# Fitting a minibinder to a KTSC domain

How do you hold a surface where greasy side chains sit among charged ones? That is the problem posed by our target, a KTSC domain-containing protein from Enterobacterales. Covering a hydrophobic group pays, but stripping water from a polar neighbour costs energy unless it finds a new partner.

Here is the target: MEKYQNRGGNSGIVAFTTTEDSITVKFKDGWHYIYNSIRPGVTDVDHMIAMAKAGSGLHGYINRKIRNNHFHKFR

And here is our starting minibinder, 87 residues long: MSLTERMLARVADSRVKAERNLRRARRRGLKEEAATNEQYLVELDQFEAALNLDEVEYSPEMLERVGNIFSEGSPEYEEAKRRVLGQ

Predicted complex (target, then binder):
Amino acid sequence: MEKYQNRGGNSGIVAFTTTEDSITVKFKDGWHYIYNSIRPGVTDVDHMIAMAKAGSGLHGYINRKIRNNHFHKFR
Amino acid sequence: MSLTERMLARVADSRVKAERNLRRARRRGLKEEAATNEQYLVELDQFEAALNLDEVEYSPEMLERVGNIFSEGSPEYEEAKRRVLGQ
Repeated sequence: MEKYQNRGGNSGIVAFTTTEDSITVKFKDGWHYIYNSIRPGVTDVDHMIAMAKAGSGLHGYINRKIRNNHFHKFR
Repeated sequence: MSLTERMLARVADSRVKAERNLRRARRRGLKEEAATNEQYLVELDQFEAALNLDEVEYSPEMLERVGNIFSEGSPEYEEAKRRVLGQ
């Protein structure tokens, strides 16, 4: 997985990995969340990939826009 | 188009995506991702069978299935929710 830069310093996200249309996000507590073109859909996934690569804004976007709309979670 | 017909169309679209995701996960050796898409395909098959019955009931259980498959807030979920609530 790629390390999340956490430019703001207060995100619970530690790492992520992407494909062309999906992103898996790992949080400090060890949970992984899969987001893809099925759930939440390509528009949100594109935004999330951009924020992940920028190292900023991803956790806030999930909390406000995505909430529980992940495809799958696992630890 | 009826709600049921819209849901069947969405099922077909989601199946194509899940099958693509599954093939990609298998090629890359991503076992957790592969298992997740395999289970989703099973859920899609079960949902499709329910939608093809002569009389489709929009129960709280059906609403939960719609939310698991398409997400809460999707047009299909919101319409199913209205039917369950009698709106």

All the structures and binding effects are computed, and only experiments could confirm them. We compare each mutant with the best design so far, which I call the template.

## Ser71 to Gly

We begin in a binder loop, where Ser71 rests against the target's Arg39. Substituting Gly yields a binder predicted to be tighter, and this becomes the template. Gly71 only grazes target Arg39 and Asn69, so the gain may come from backbone freedom.

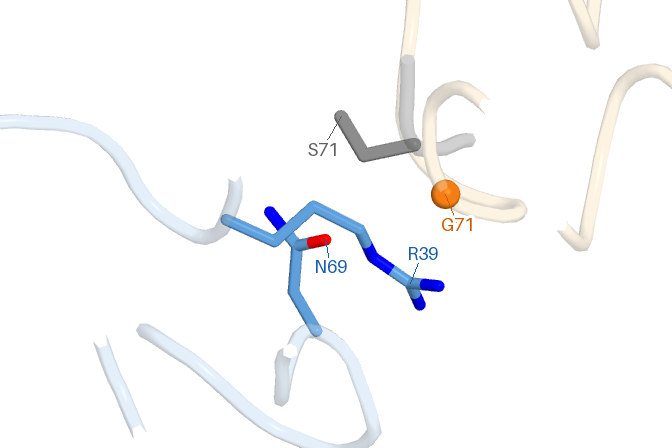
Ser71 to Gly beside target Arg39 and Asn69, with the old side chain gray, the new orange and target residues blue. Dashes in these pictures mark polar contacts in a single prediction; the text follows the consensus of the predictions, so the two can differ.

## Arg24 to Tyr

Arg24, in the binder's first helix, forms salt bridges with target Glu20 and Asp21. With Tyr there, predicted affinity worsens, so Arg stays. The mutant cannot be placed reliably, but a neutral ring presumably forfeits the charge pairing.

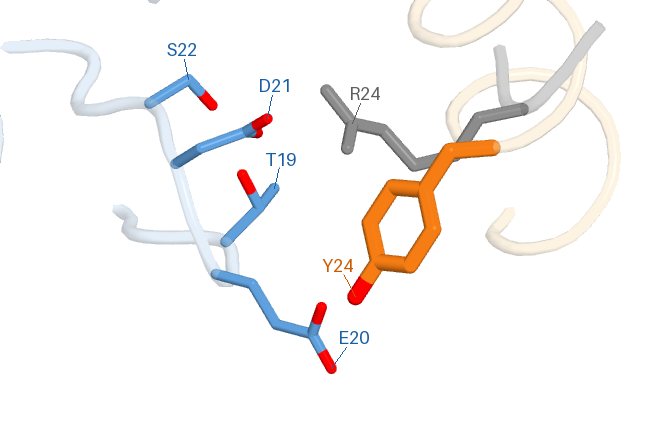
Arg24 to Tyr near target Thr19, Glu20, Asp21 and Ser22.

## Tyr40 to Phe

In the second helix, Tyr40 lies against target Ile38 and Phe71. The modelled grip of the Phe mutant neither tightens nor loosens, and we keep Tyr. Phe makes the same contacts, suggesting the hydroxyl adds little, although binder Arg24 loses its bridge to target Glu20.

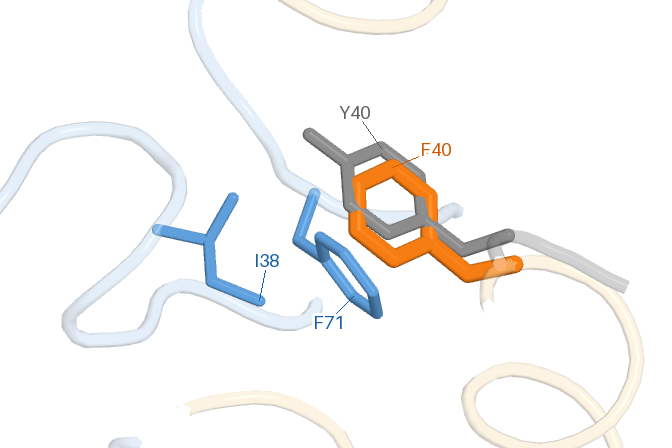
Tyr40 to Phe beside target Ile38 and Phe71.

## Glu32 to Tyr and Tyr40 to Ile

Now we change that ring together with Glu32, which hydrogen-bonds to target His72 and touches Phe74. The computed verdict is strongly destabilizing for binding, and the template stands. No trustworthy pose emerges. Losing the ring could be costly, but this pair alone cannot assign blame.

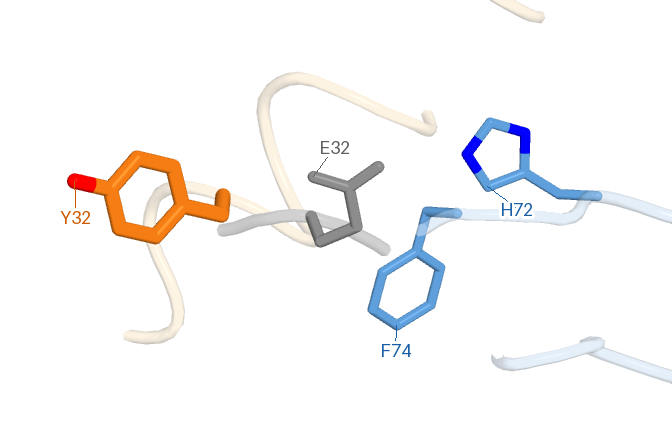
Glu32 to Tyr near target His72 and Phe74, with the mutant laid onto the earlier design's pose.

## Ala18 to Thr and Arg24 to Lys

In the first helix, Ala18 brushes target Ile38, while Arg24 pairs with the target's acids. For this double mutant, predicted affinity falls, and we take neither substitution. Its placement is uncertain. Lys keeps the charge but may miss arginine's reach and geometry, or Thr may be too bulky.

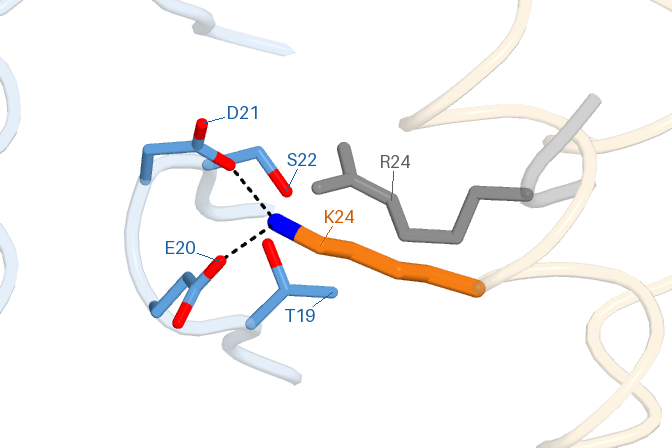
Arg24 to Lys near target Thr19, Glu20, Asp21 and Ser22.

## Ser14 to Asn

Ser14, a turn away from Ala18, only just reaches target Ile38. With Asn, the modelled association seems to improve, and we carry it forward. Asn14 settles against Ile38, so its extra length probably closes a gap.

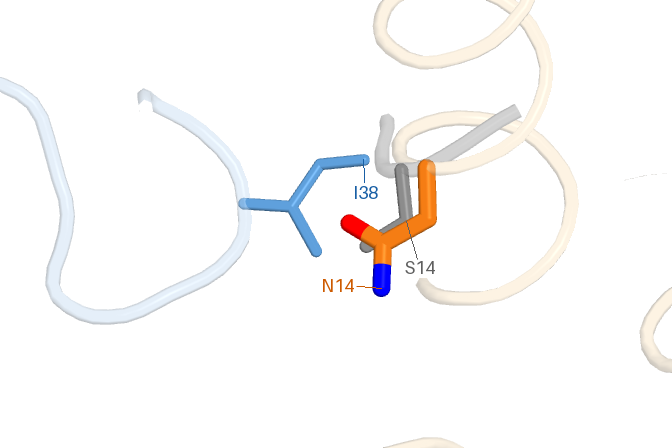
Ser14 to Asn beside target Ile38.

## Asn14 to Lys

Next, that same Asn against target Ile38 becomes Lys. This yields a much looser binder in the prediction, so Asn remains. There is no dependable structure to inspect, but a long, charged side chain may suit this hydrophobic neighbour poorly.

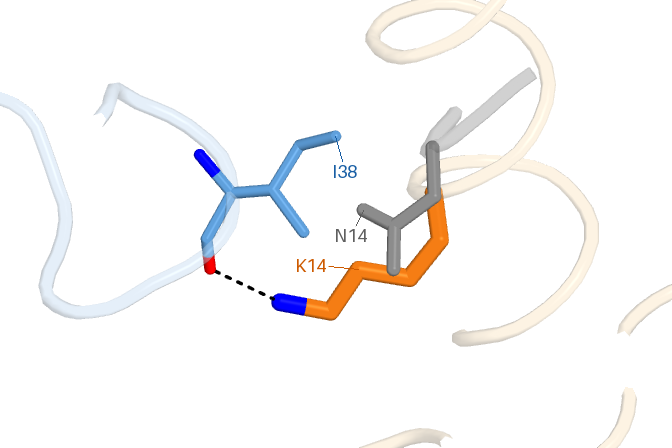
Asn14 to Lys near target Ile38.

## Thr36 to Ala

Thr36, in the second helix, sits against target Phe71 and His72 and hydrogen-bonds to the histidine. With Ala, predicted affinity improves greatly, giving us a new template. Ala touches both residues without the hydrogen bond. Perhaps the smaller group lets the helix seat better, or avoids burying a hydroxyl.

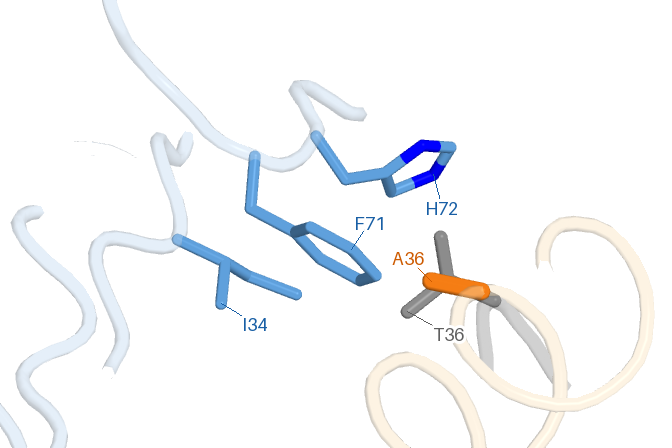
Thr36 to Ala among target Ile34, Phe71 and His72.

## Ala18 to Val

We return to Ala18 and its glancing contact with target Ile38. The Val mutant's computed grip loosens, so Ala stays. Val actually makes fuller contact with Ile38, but a branched side chain may crowd the site or strain the helix, as Thr might have done.

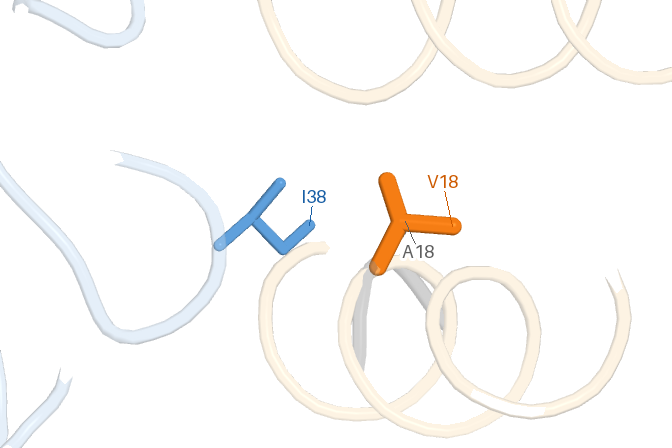
Ala18 to Val beside target Ile38.

## Phe70 to Gln

In the third helix, Phe70 skims target Arg39. The predicted verdict on Gln is destabilizing for binding, and we keep Phe. Gln finds no lasting target contact. So little is lost at the interface that I suspect the ring supports the binder's own fold.

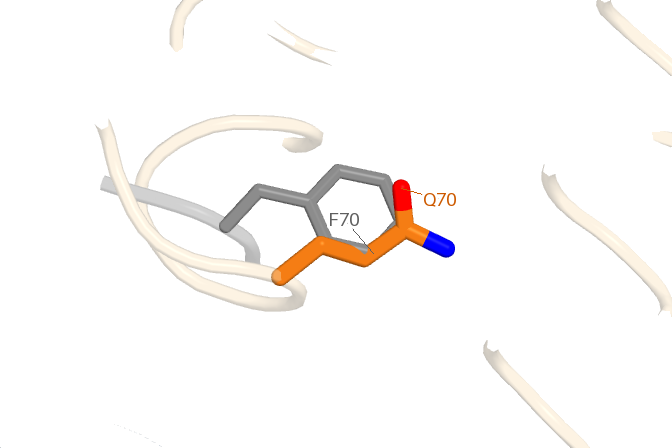
Phe70 to Gln, with no target residue close enough to draw.

## Ile69 to Phe

Its neighbour Ile69 also lies at the fringe of target Arg39. For the Phe mutant, expected affinity falls, and Ile stays. The ring makes no consistent contact with the target, and the contacts alone hardly explain the drop.

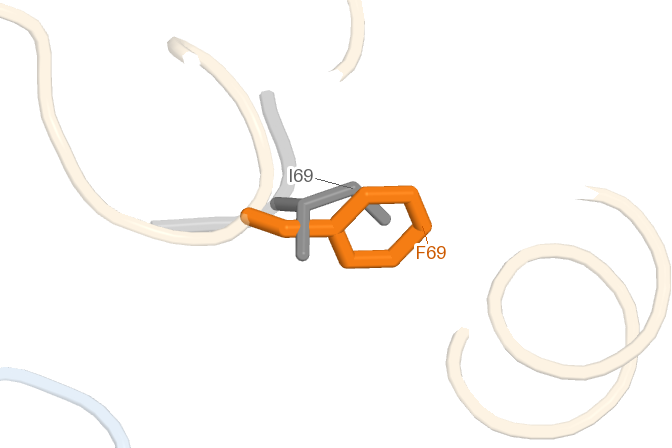
Ile69 to Phe, with no target residue within drawing range.

## Glu32 to Met

In the current template, Glu32 leans on target Phe74 without its earlier hydrogen bond. With Met, the modelled association seems to hold, and the template is unchanged. Met meets the same ring, suggesting the charge is dispensable.

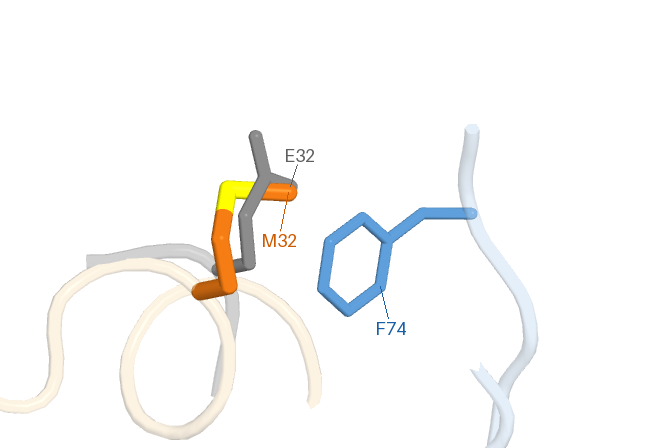
Glu32 to Met beside target Phe74.

## Asn37 to Ile

Asn37, in the second helix, contacts target Phe71. Substituting Ile yields a binder predicted to match the template, so Asn stays. Ile keeps that contact while others shift. Binder Asn21 gains a hydrogen bond to target Ser37, binder Arg24 trades target Thr19 for packing against Glu20 and Asp21, and binder Ala36 leaves target Phe71. These changes may cancel.

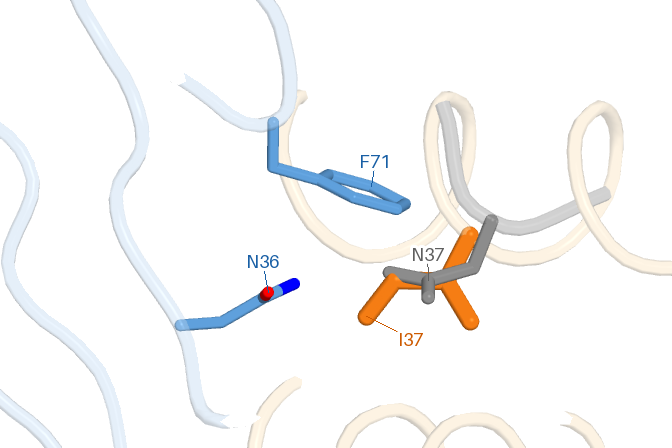
Asn37 to Ile beside target Asn36 and Phe71.

## Glu32 to Tyr

Glu32, still against target Phe74, now becomes Tyr on its own. Predicted affinity is maintained, and we keep Glu. Tyr also lies against Phe74. This points to Tyr40 to Ile as the likely trouble in the earlier pair, though the template has changed since.

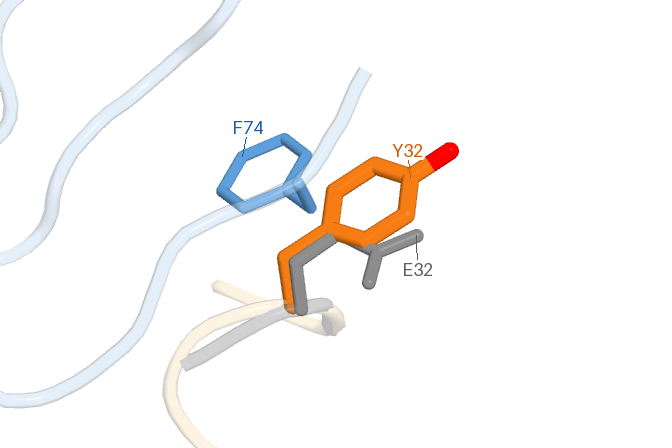
Glu32 to Tyr beside target Phe74.

## Asn37 to Asp

What about a negative charge where Asn37 meets target Phe71? The Asp mutant's modelled grip is about the same, and the template stands. Asp only brushes target Asn36 and Phe71, so close packing here appears to matter little.

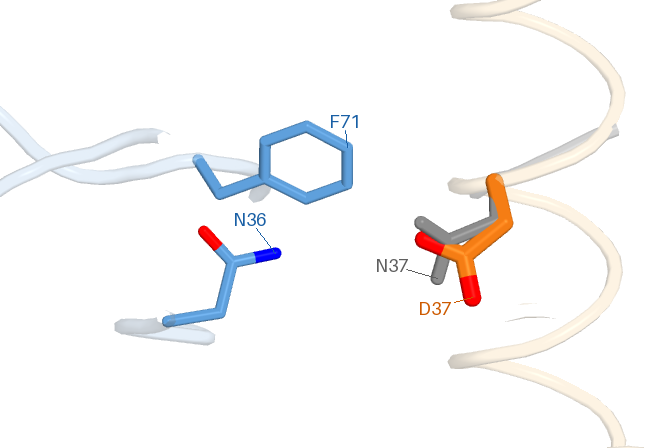
Asn37 to Asp near target Asn36 and Phe71.

## Arg28 to Leu and Glu33 to Asp

Arg28, in the first helix, rests on target Thr19, while Glu33, in the second, grazes target Ser22 and Ile34. The computed verdict is stabilizing for binding, and both substitutions join the template. Leu28 scarcely reaches Thr19, whereas Asp33 nestles against Ile34. That closer fit may help, but we cannot separate the two contributions.

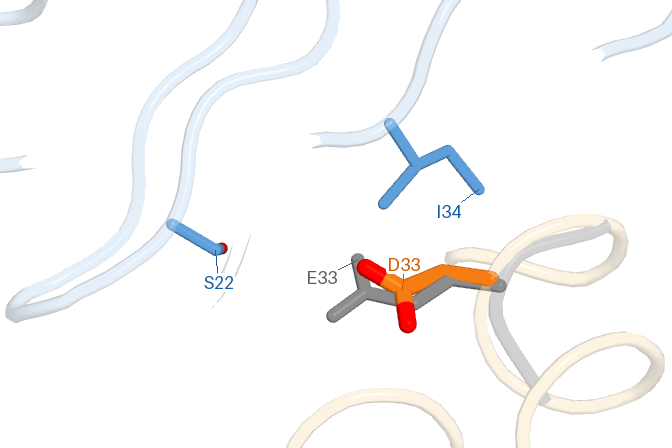
Glu33 to Asp beside target Ser22 and Ile34.

## Glu32 to Ala

Now we trim Glu32, the partner of target Phe74, to a methyl group. Predicted affinity stays level, and Glu remains. Even Ala touches Phe74, so the contact probably needs little side chain.

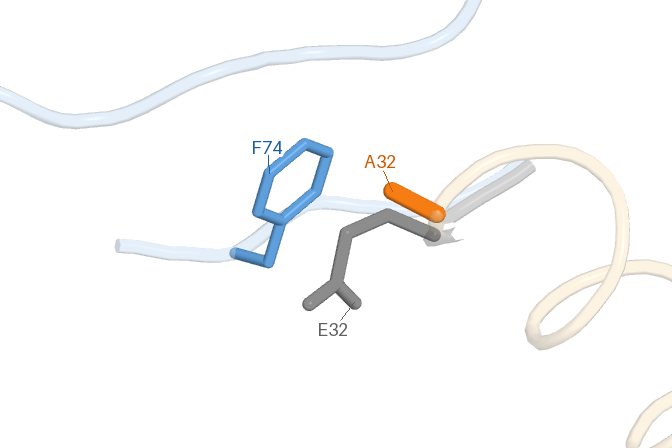
Glu32 to Ala beside target Phe74.

## Leu30 to Phe

Leu30, in a binder loop, lightly touches target Thr17 and Thr19. With Phe, the computed association seems to hold, and we keep Leu. The ring lies against Thr17, apparently without adding much.

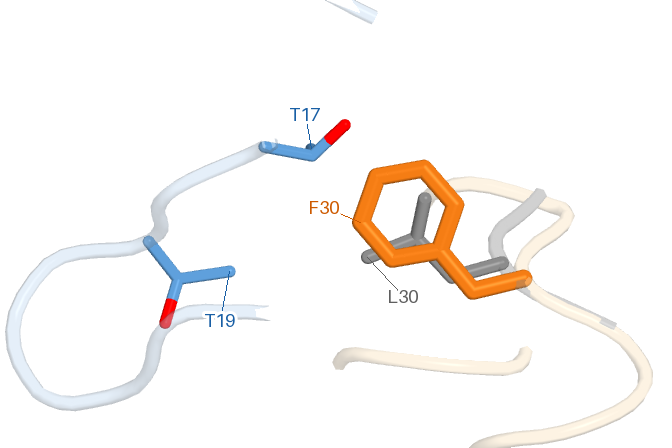
Leu30 to Phe near target Thr17 and Thr19.

## The substitutions carried forward

The best design combines Ser14 to Asn, Arg28 to Leu, Glu33 to Asp, Thr36 to Ala and Ser71 to Gly. It is predicted to bind far better than the start, with a confidently modelled interface.

Here is its sequence: MSLTERMLARVADNRVKAERNLRRARRLGLKEDAAANEQYLVELDQFEAALNLDEVEYSPEMLERVGNIFGEGSPEYEEAKRRVLGQ

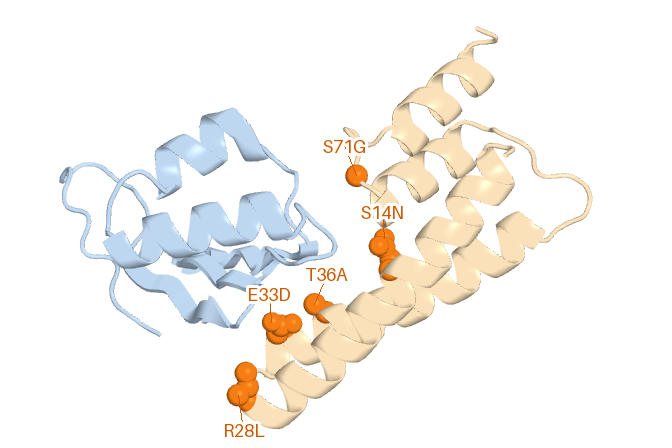
The final complex, with the target pale blue, the binder pale orange and side chains that differ from the start as orange spheres.

So what does this target want? At its hydrophobic patch, the predictions favor a small Ala at binder position 36, against target Phe71 and His72, and probably an aromatic ring at 40, spanning target Ile38 and Phe71. At its acidic edge, binder Arg20 and Arg24 pair with target Asp21, and both mutants lacking Arg24 fare worse. Binder Lys17 covers target Ser37 and Ile38, and binder Asn68 makes a backbone hydrogen bond to target Arg39, though these two, like Arg20, go untested.

Around that core, the predictions favor Asn at binder position 14, Gly at 71, and Leu28 together with Asp33. Positions 30, 32 and 37 tolerate the single substitutions tried. The things to avoid, as modelled, are Lys at 14, branching at 18, Tyr at 24, Phe at 69, Gln at 70 and probably Ile at 40.